# Reshaping a minibinder against ATP synthase subunit epsilon

Target, ATP synthase F1 subunit epsilon from Pumilibacter: MGETEEKSFKLNIVTPEREFFSGEVQSLVVNTVSGEMGILYRTLPLVTVLQSGIMKIRRNGRWMEAANSDGFVSVLKDGVTVLTQSCEWPHEIDADIIDKEICELQERERKAKSAYEYKMAKAQLAAQFAKLKLKNKSD

Starting binder, 89 residues: SEEEEEEEEIEELIEELIRLAEELQEALEEEDFEGFVEVFREFIPRAKEYLIKVIKYGREEAIEEVAEEFEEVKAIAKEIIKLKNEAEE

The binder's second and third helices lie across target strands bearing V47, V49, F72 and L83. Around this hydrophobic surface are the target's P16 loop and the polar N12, D70, T81 and Q85.

All structures and outcomes here are computed, and none has been tested experimentally. Each candidate makes substitutions in the parent, the best binder so far, and is compared with it.

## Candidate 1

What does A to G at position 47 do? This helix 2 alanine rests against target F72.

Prediction: The candidate is predicted to bind far more tightly and becomes the parent. G47 only grazes F72, while binder I44 gains contact with target P16. Losing the methyl group may let the helix settle closer.

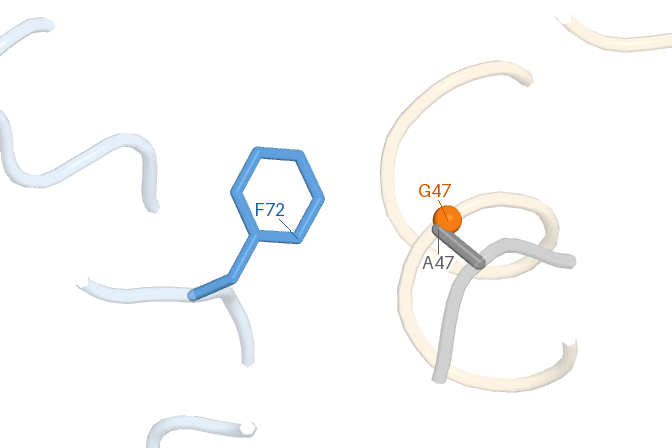
A to G at position 47 beside target F72, with the old side chain gray, the new one orange and target residues blue. Each close-up shows one of several predicted models, with close polar atoms joined by dashes; the text goes by what most predictions agree on, which may be fewer bonds.

## Candidate 2

What follows from F to S at position 40, F to M at 70 and K to T at 74? F40 touches target V14, T15, P16 and L83, and F70 touches V47 and F72. K74 meets target N12 and hydrogen-bonds to T81.

Prediction: Predicted affinity falls sharply, and the parent stays. S40 keeps only P16, M70 meets target F72 and S74, and T74 touches T81 without the hydrogen bond. Smaller side chains probably leave the interface underfilled, though no single substitution can be blamed.

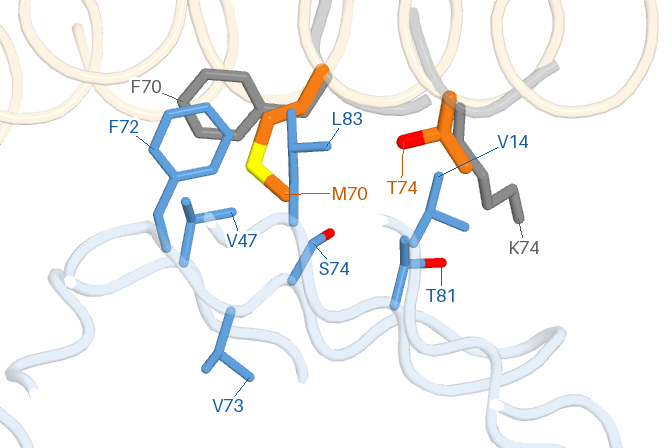
F to M at position 70 and K to T at 74, near target V47, F72, S74 and T81.

## Candidate 3

How does the binder fare with F to L at position 36, I to A at 63 and K to R at 78? F36 brushes target P16, and I63 lies on V47. K78 hydrogen-bonds to target N12 and forms a salt bridge with E19, close to the like-charged K10.

Prediction: It ranks far worse and is dropped. No reliable bound arrangement emerges, so contacts cannot explain why. Trimming two hydrophobic side chains may weaken the helical bundle.

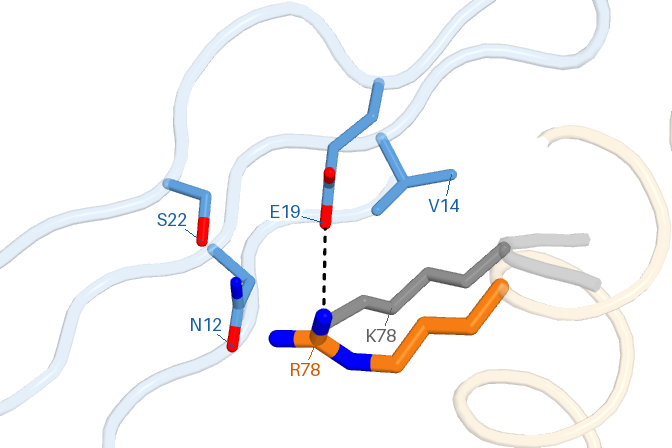
K to R at position 78, near target N12, V14 and E19.

## Candidate 4

What comes of E to Q at position 42, P to F at 45 and E to Q at 69? Neither glutamate has a lasting target contact, and P45, within helix 2, just reaches target Q85.

Prediction: Predicted binding is stronger, and all three substitutions carry forward. F45 lies against Y116, K119 and M120 on a target helix, and binder E49 pairs with K119. Q42 skims Y116, while Q69 makes no steady contact. The added surface and the removal of a helix-straining proline are both plausible causes, but neither is isolated.

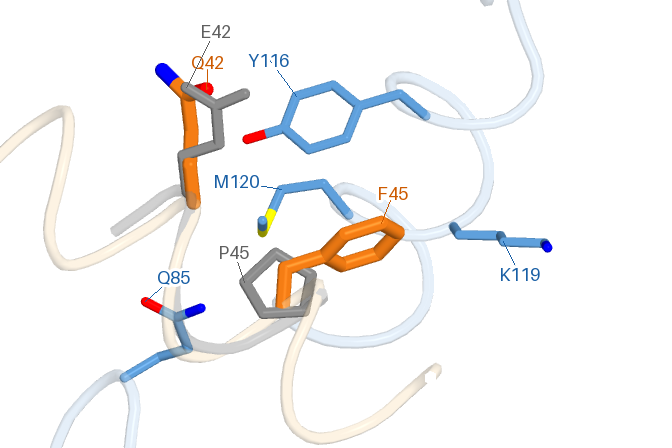
P to F at position 45 and E to Q at 42, near target Y116, K119 and M120.

## Candidate 5

Does K to H at position 84 matter? This lysine, late in helix 3, grazes target E17.

Prediction: The ranking is about level, so the parent stands. H84 has no persistent target contact, although binder F33 now meets E17. The lysine's charge probably contributes little.

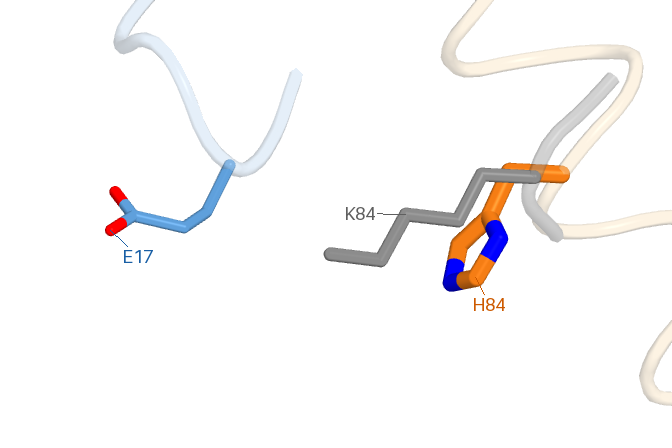
K to H at position 84, near target E17.

## Candidate 6

What happens with R to Q at position 41, K to G at 48 and F to L at 70? R41 touches target P16, pairs with E17 and makes a backbone hydrogen bond to Q85. K48 lies on target V49 and pairs with D70, while F70 covers V47 and F72.

Prediction: Predicted affinity hardly moves, and the parent is kept. Q41 retains the backbone bond and reaches target M120, G48 skims V49 and F72, and L70 meets F72 and L83. Both salt bridges vanish, so they may be dispensable or offset by the new packing.

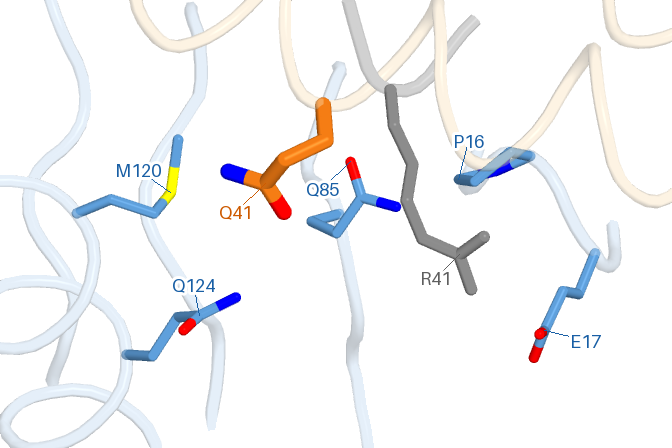
R to Q at position 41, near target P16, E17, Q85 and M120.

## Candidate 7

Where do R to T at position 41, F to H at 45 and I to L at 81 lead? R41 engages target P16, E17 and Q85, F45 covers Y116, K119 and M120, and I81 touches R18.

Prediction: The candidate ranks about the same and is set aside. T41 keeps the backbone bond to Q85, L81 still meets R18, and H45 only brushes Q85 and M120. This suggests that phenylalanine's broad contact with the target helix is not essential.

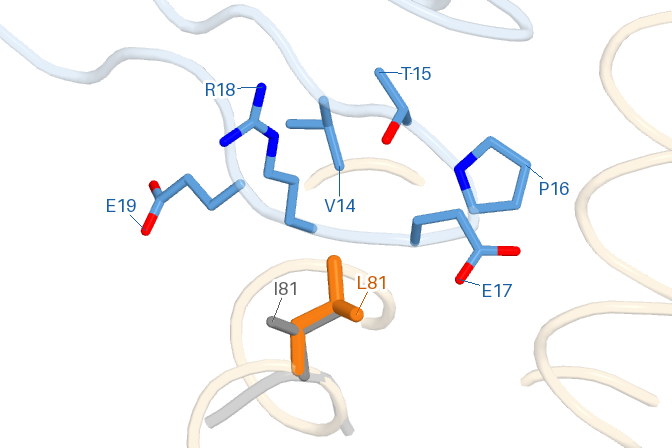
I to L at position 81, near target P16, E17, R18 and E19.

## Candidate 8

What is the effect of E to R at position 38? This helix 2 glutamate makes glancing contact with target Y116.

Prediction: Predicted binding is essentially unchanged, as is the parent. R38 finds no steady partner, though binder R41 adds a hydrogen bond to the backbone of target Q85. Position 38 seems too peripheral for its charge to matter.

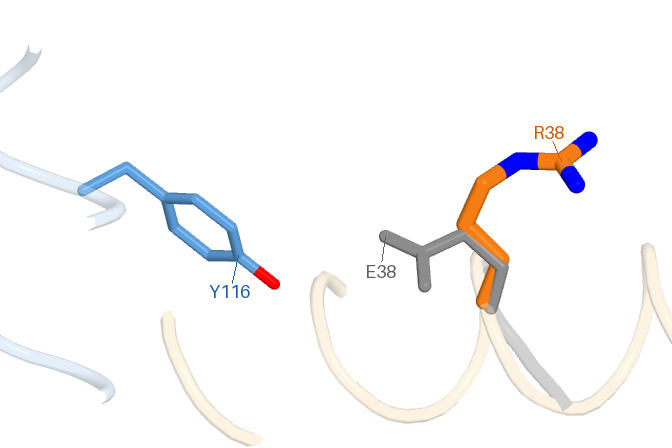
E to R at position 38, near target Y116.

## Candidate 9

What about V to I at position 37? The valine sits against target P16 and E17.

Prediction: The two designs rank alike, and valine stays. I37 touches the same loop residues, so its extra carbon apparently finds nothing more to cover.

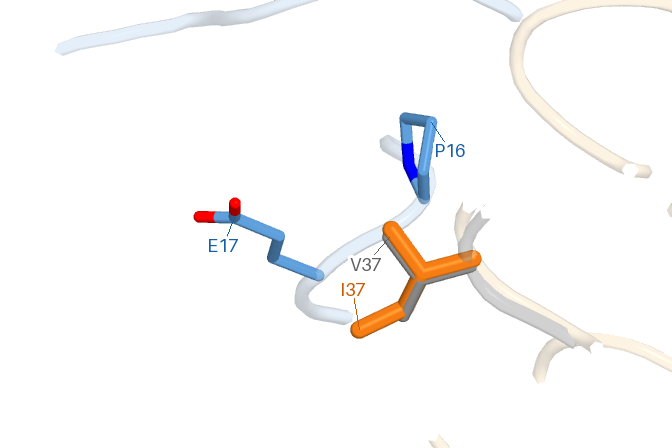
V to I at position 37, beside target P16 and E17.

## Candidate 10

How does I to E at position 81 play out? This helix 3 isoleucine leans on target R18.

Prediction: Predicted affinity holds level, and the substitution is not adopted. E81 touches target E19 and hydrogen-bonds to its backbone, while binder K84 bonds to the backbone of E17. Binder E49 loses its salt bridge to target K119. The gains and losses may cancel.

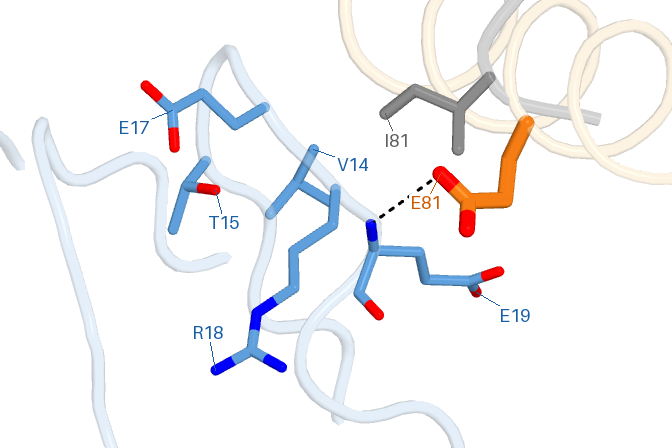
I to E at position 81, near target E17, R18 and E19.

## Candidate 11

What results from E to D at position 38, I to Y at 63 and K to R at 84? E38 skims target Y116, I63 rests on V47, and K84 just reaches E17.

Prediction: There is no clear shift in rank, so the parent remains. D38 has no lasting contact and Y63 only grazes V47, while R84 lies against E17 and hydrogen-bonds to its backbone. These exchanges at the rim probably carry little weight.

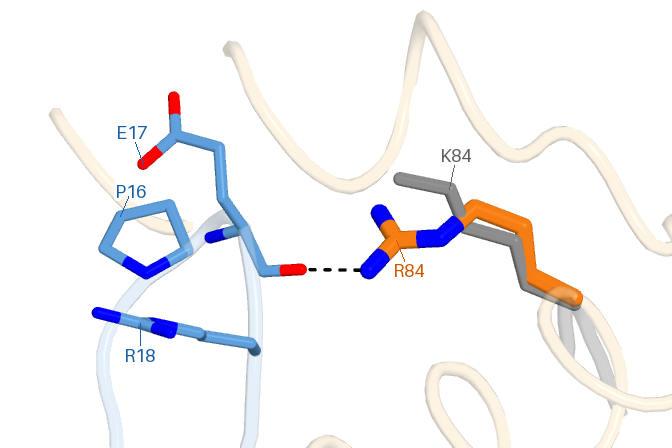
K to R at position 84, near target P16, E17 and R18.

## Candidate 12

Does E to A at position 26 change anything? This glutamate is in helix 1, with no steady target contact.

Prediction: Predicted binding is much the same, and the parent is retained. A26 also stays clear of the target, and either residue likely suits the helix.

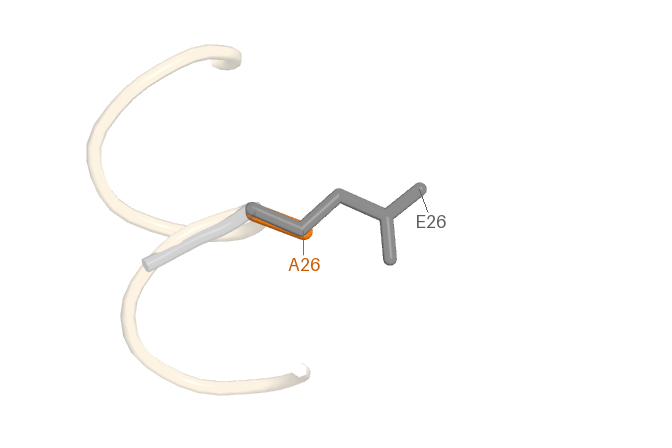
E to A at position 26, with no target residue close enough to be drawn.

## Candidate 13

What do F to R at position 40, Q to D at 42 and K to I at 78 bring? F40 covers target V14, T15, P16 and L83, Q42 brushes Y116, and K78 bonds with N12 and E19.

Prediction: The candidate ranks far lower and is discarded. No trustworthy complex is found, leaving no contacts to inspect. A charge on the hydrophobic patch under position 40 is a plausible cause, though the other substitutions may share responsibility.

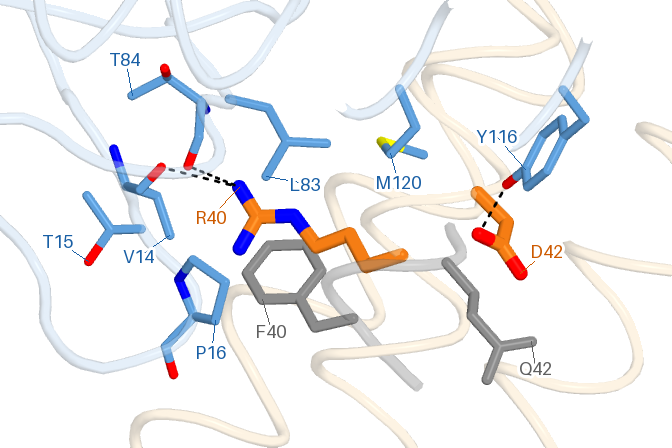
F to R at position 40 and Q to D at 42, near target V14, P16, L83 and Y116.

## Candidate 14

How do R to E at position 41, F to L at 70 and K to L at 78 work together? R41 engages target P16, E17 and Q85, and F70 lies on V47 and F72. K78 bonds with target N12 and E19 but sits near K10.

Prediction: Predicted affinity rises, making this the new parent. E41 keeps the backbone bond to Q85, touches target M120 and hydrogen-bonds to Q124. L70 meets target F72 and L83, and L78 covers V14 and E19. Binder F40 now touches only P16. The leucines may take over its hydrophobic cover while L78 removes repulsion from K10, but the credit cannot be divided.

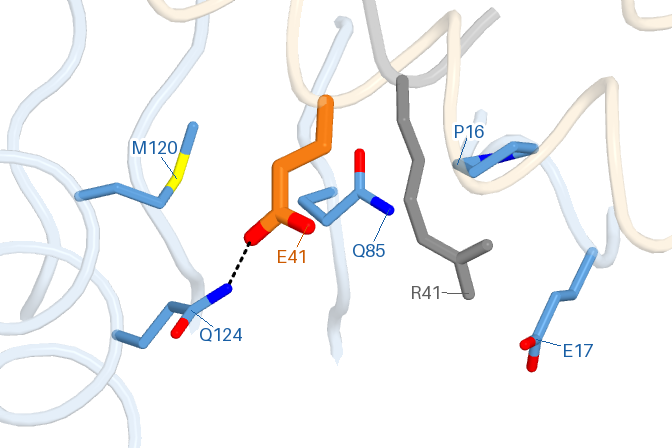
R to E at position 41, near target E17, Q85, M120 and Q124.

## Candidate 15

What happens after K to S at position 48, I to L at 52 and E to P at 64? K48 touches target V49 and pairs with D70, I52 meets V33, and E64 has no regular partner on the target.

Prediction: The candidate ranks on a par with the parent, which stays. S48 keeps V49, L52 touches both V33 and V49, and P64 remains off the interface. Again the salt bridge to D70 looks optional.

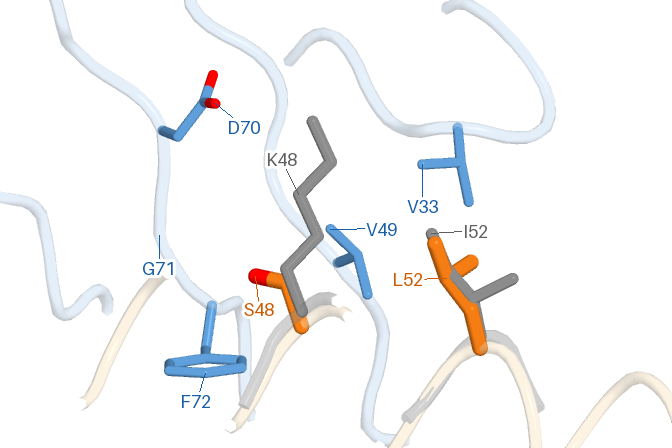
K to S at position 48 and I to L at 52, near target V33, V49 and D70.

## Candidate 16

What is the result of F to M at position 36, K to Q at 74 and I to A at 81? F36 rests on target P16. K74 hydrogen-bonds to target N12 and T81 and lies along L83, while I81 spans P16, E17 and R18.

Prediction: Predicted binding is much weaker, and none is kept. M36 loses steady contact, Q74 retains only T81, and A81 only R18. Binder I44 also leaves target T84 and Q85. Thinner cover over both loop and strands probably adds up.

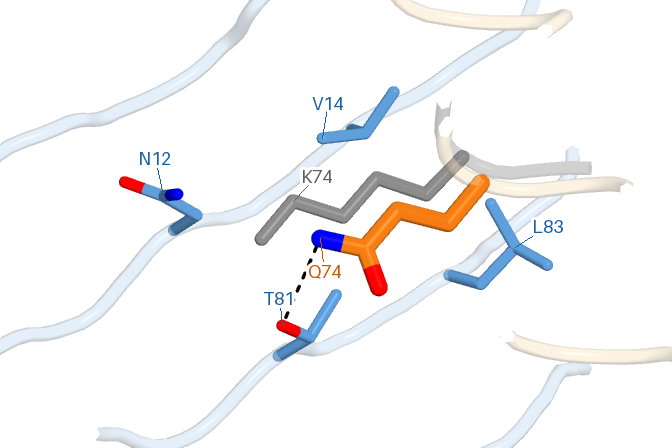
K to Q at position 74, near target N12, T81 and L83.

## Candidate 17

How does K to G at position 84 turn out? The lysine makes only light contact with target E17.

Prediction: The candidate is predicted to bind more weakly and is passed over. G84 has no steady contact, binder I81 loses target P16, and I44 loses T84 and Q85. Since histidine and arginine are tolerated in an earlier parent, glycine loosening helix 3 is a likelier cause than the lost charge.

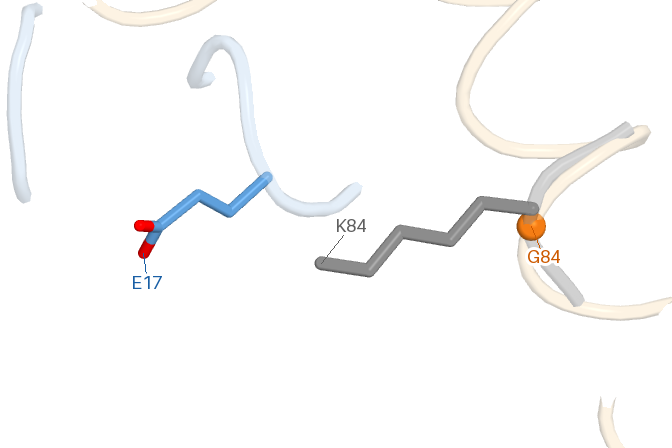
K to G at position 84, near target E17.

## Candidate 18

What comes from K to L at position 48, E to D at 49 and I to V at 52? K48 engages target V49 and D70, E49 grazes K119, and I52 touches V33.

Prediction: Predicted affinity falls, so the parent holds. L48 spreads across target V49, D70, G71 and F72, D49 loses contact, and V52 only skims V49. Binder I44 slips off target T84 and Q85. Small residues at 48 are tolerated in other combinations, so leucine's bulk may displace helix 2, although the shorter D49 and V52 could also matter.

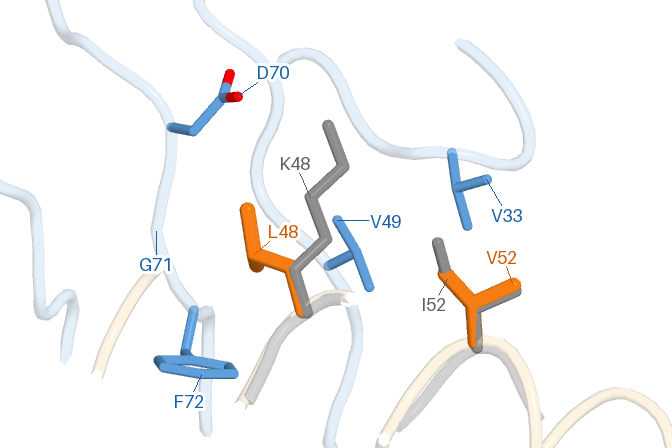
K to L at position 48 and I to V at 52, near target V33, V49, D70 and F72.

## The resulting design

Candidate 14 is the best overall. It combines its own substitutions with those of candidates 1 and 4, ranks far better than the start and has a confidently predicted interface.

Final sequence: SEEEEEEEEIEELIEELIRLAEELQEALEEEDFEGFVEVFEQFIFRGKEYLIKVIKYGREEAIEEVAEQLEEVKAIALEIIKLKNEAEE

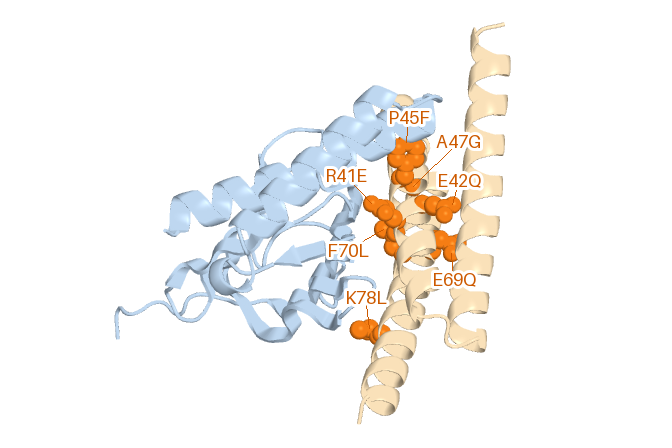
The whole final complex, with the target pale blue, the binder pale orange and side chains that differ from the start as orange spheres.

## What this target wants

The predictions favor hydrophobic cover over the target's strands, with binder F43, I44, L51 and L70 around target F72, L70 and V73 on L83, and L78 on V14. Glycine at binder position 47, beside F72, is the only gain traced to a single substitution.

The target's P16 loop is held by binder F36, V37, F40 and I81. Polar support comes from binder K74, reaching target N12 and T81, and E41, reaching Q85 and Q124. Binder F45 adds contact with the target helix, though histidine is tolerated there in combination.

The predictions disfavor glycine at binder position 84. Less certainly, because these substitutions come in groups, they disfavor a small polar or charged residue at 40, a shorter side chain at 74, alanine at 63 or 81, and leucine at 48 alongside shorter neighbors. Adding salt bridges or hydrogen bonds at the rim appears less useful than keeping both binder helices closely seated.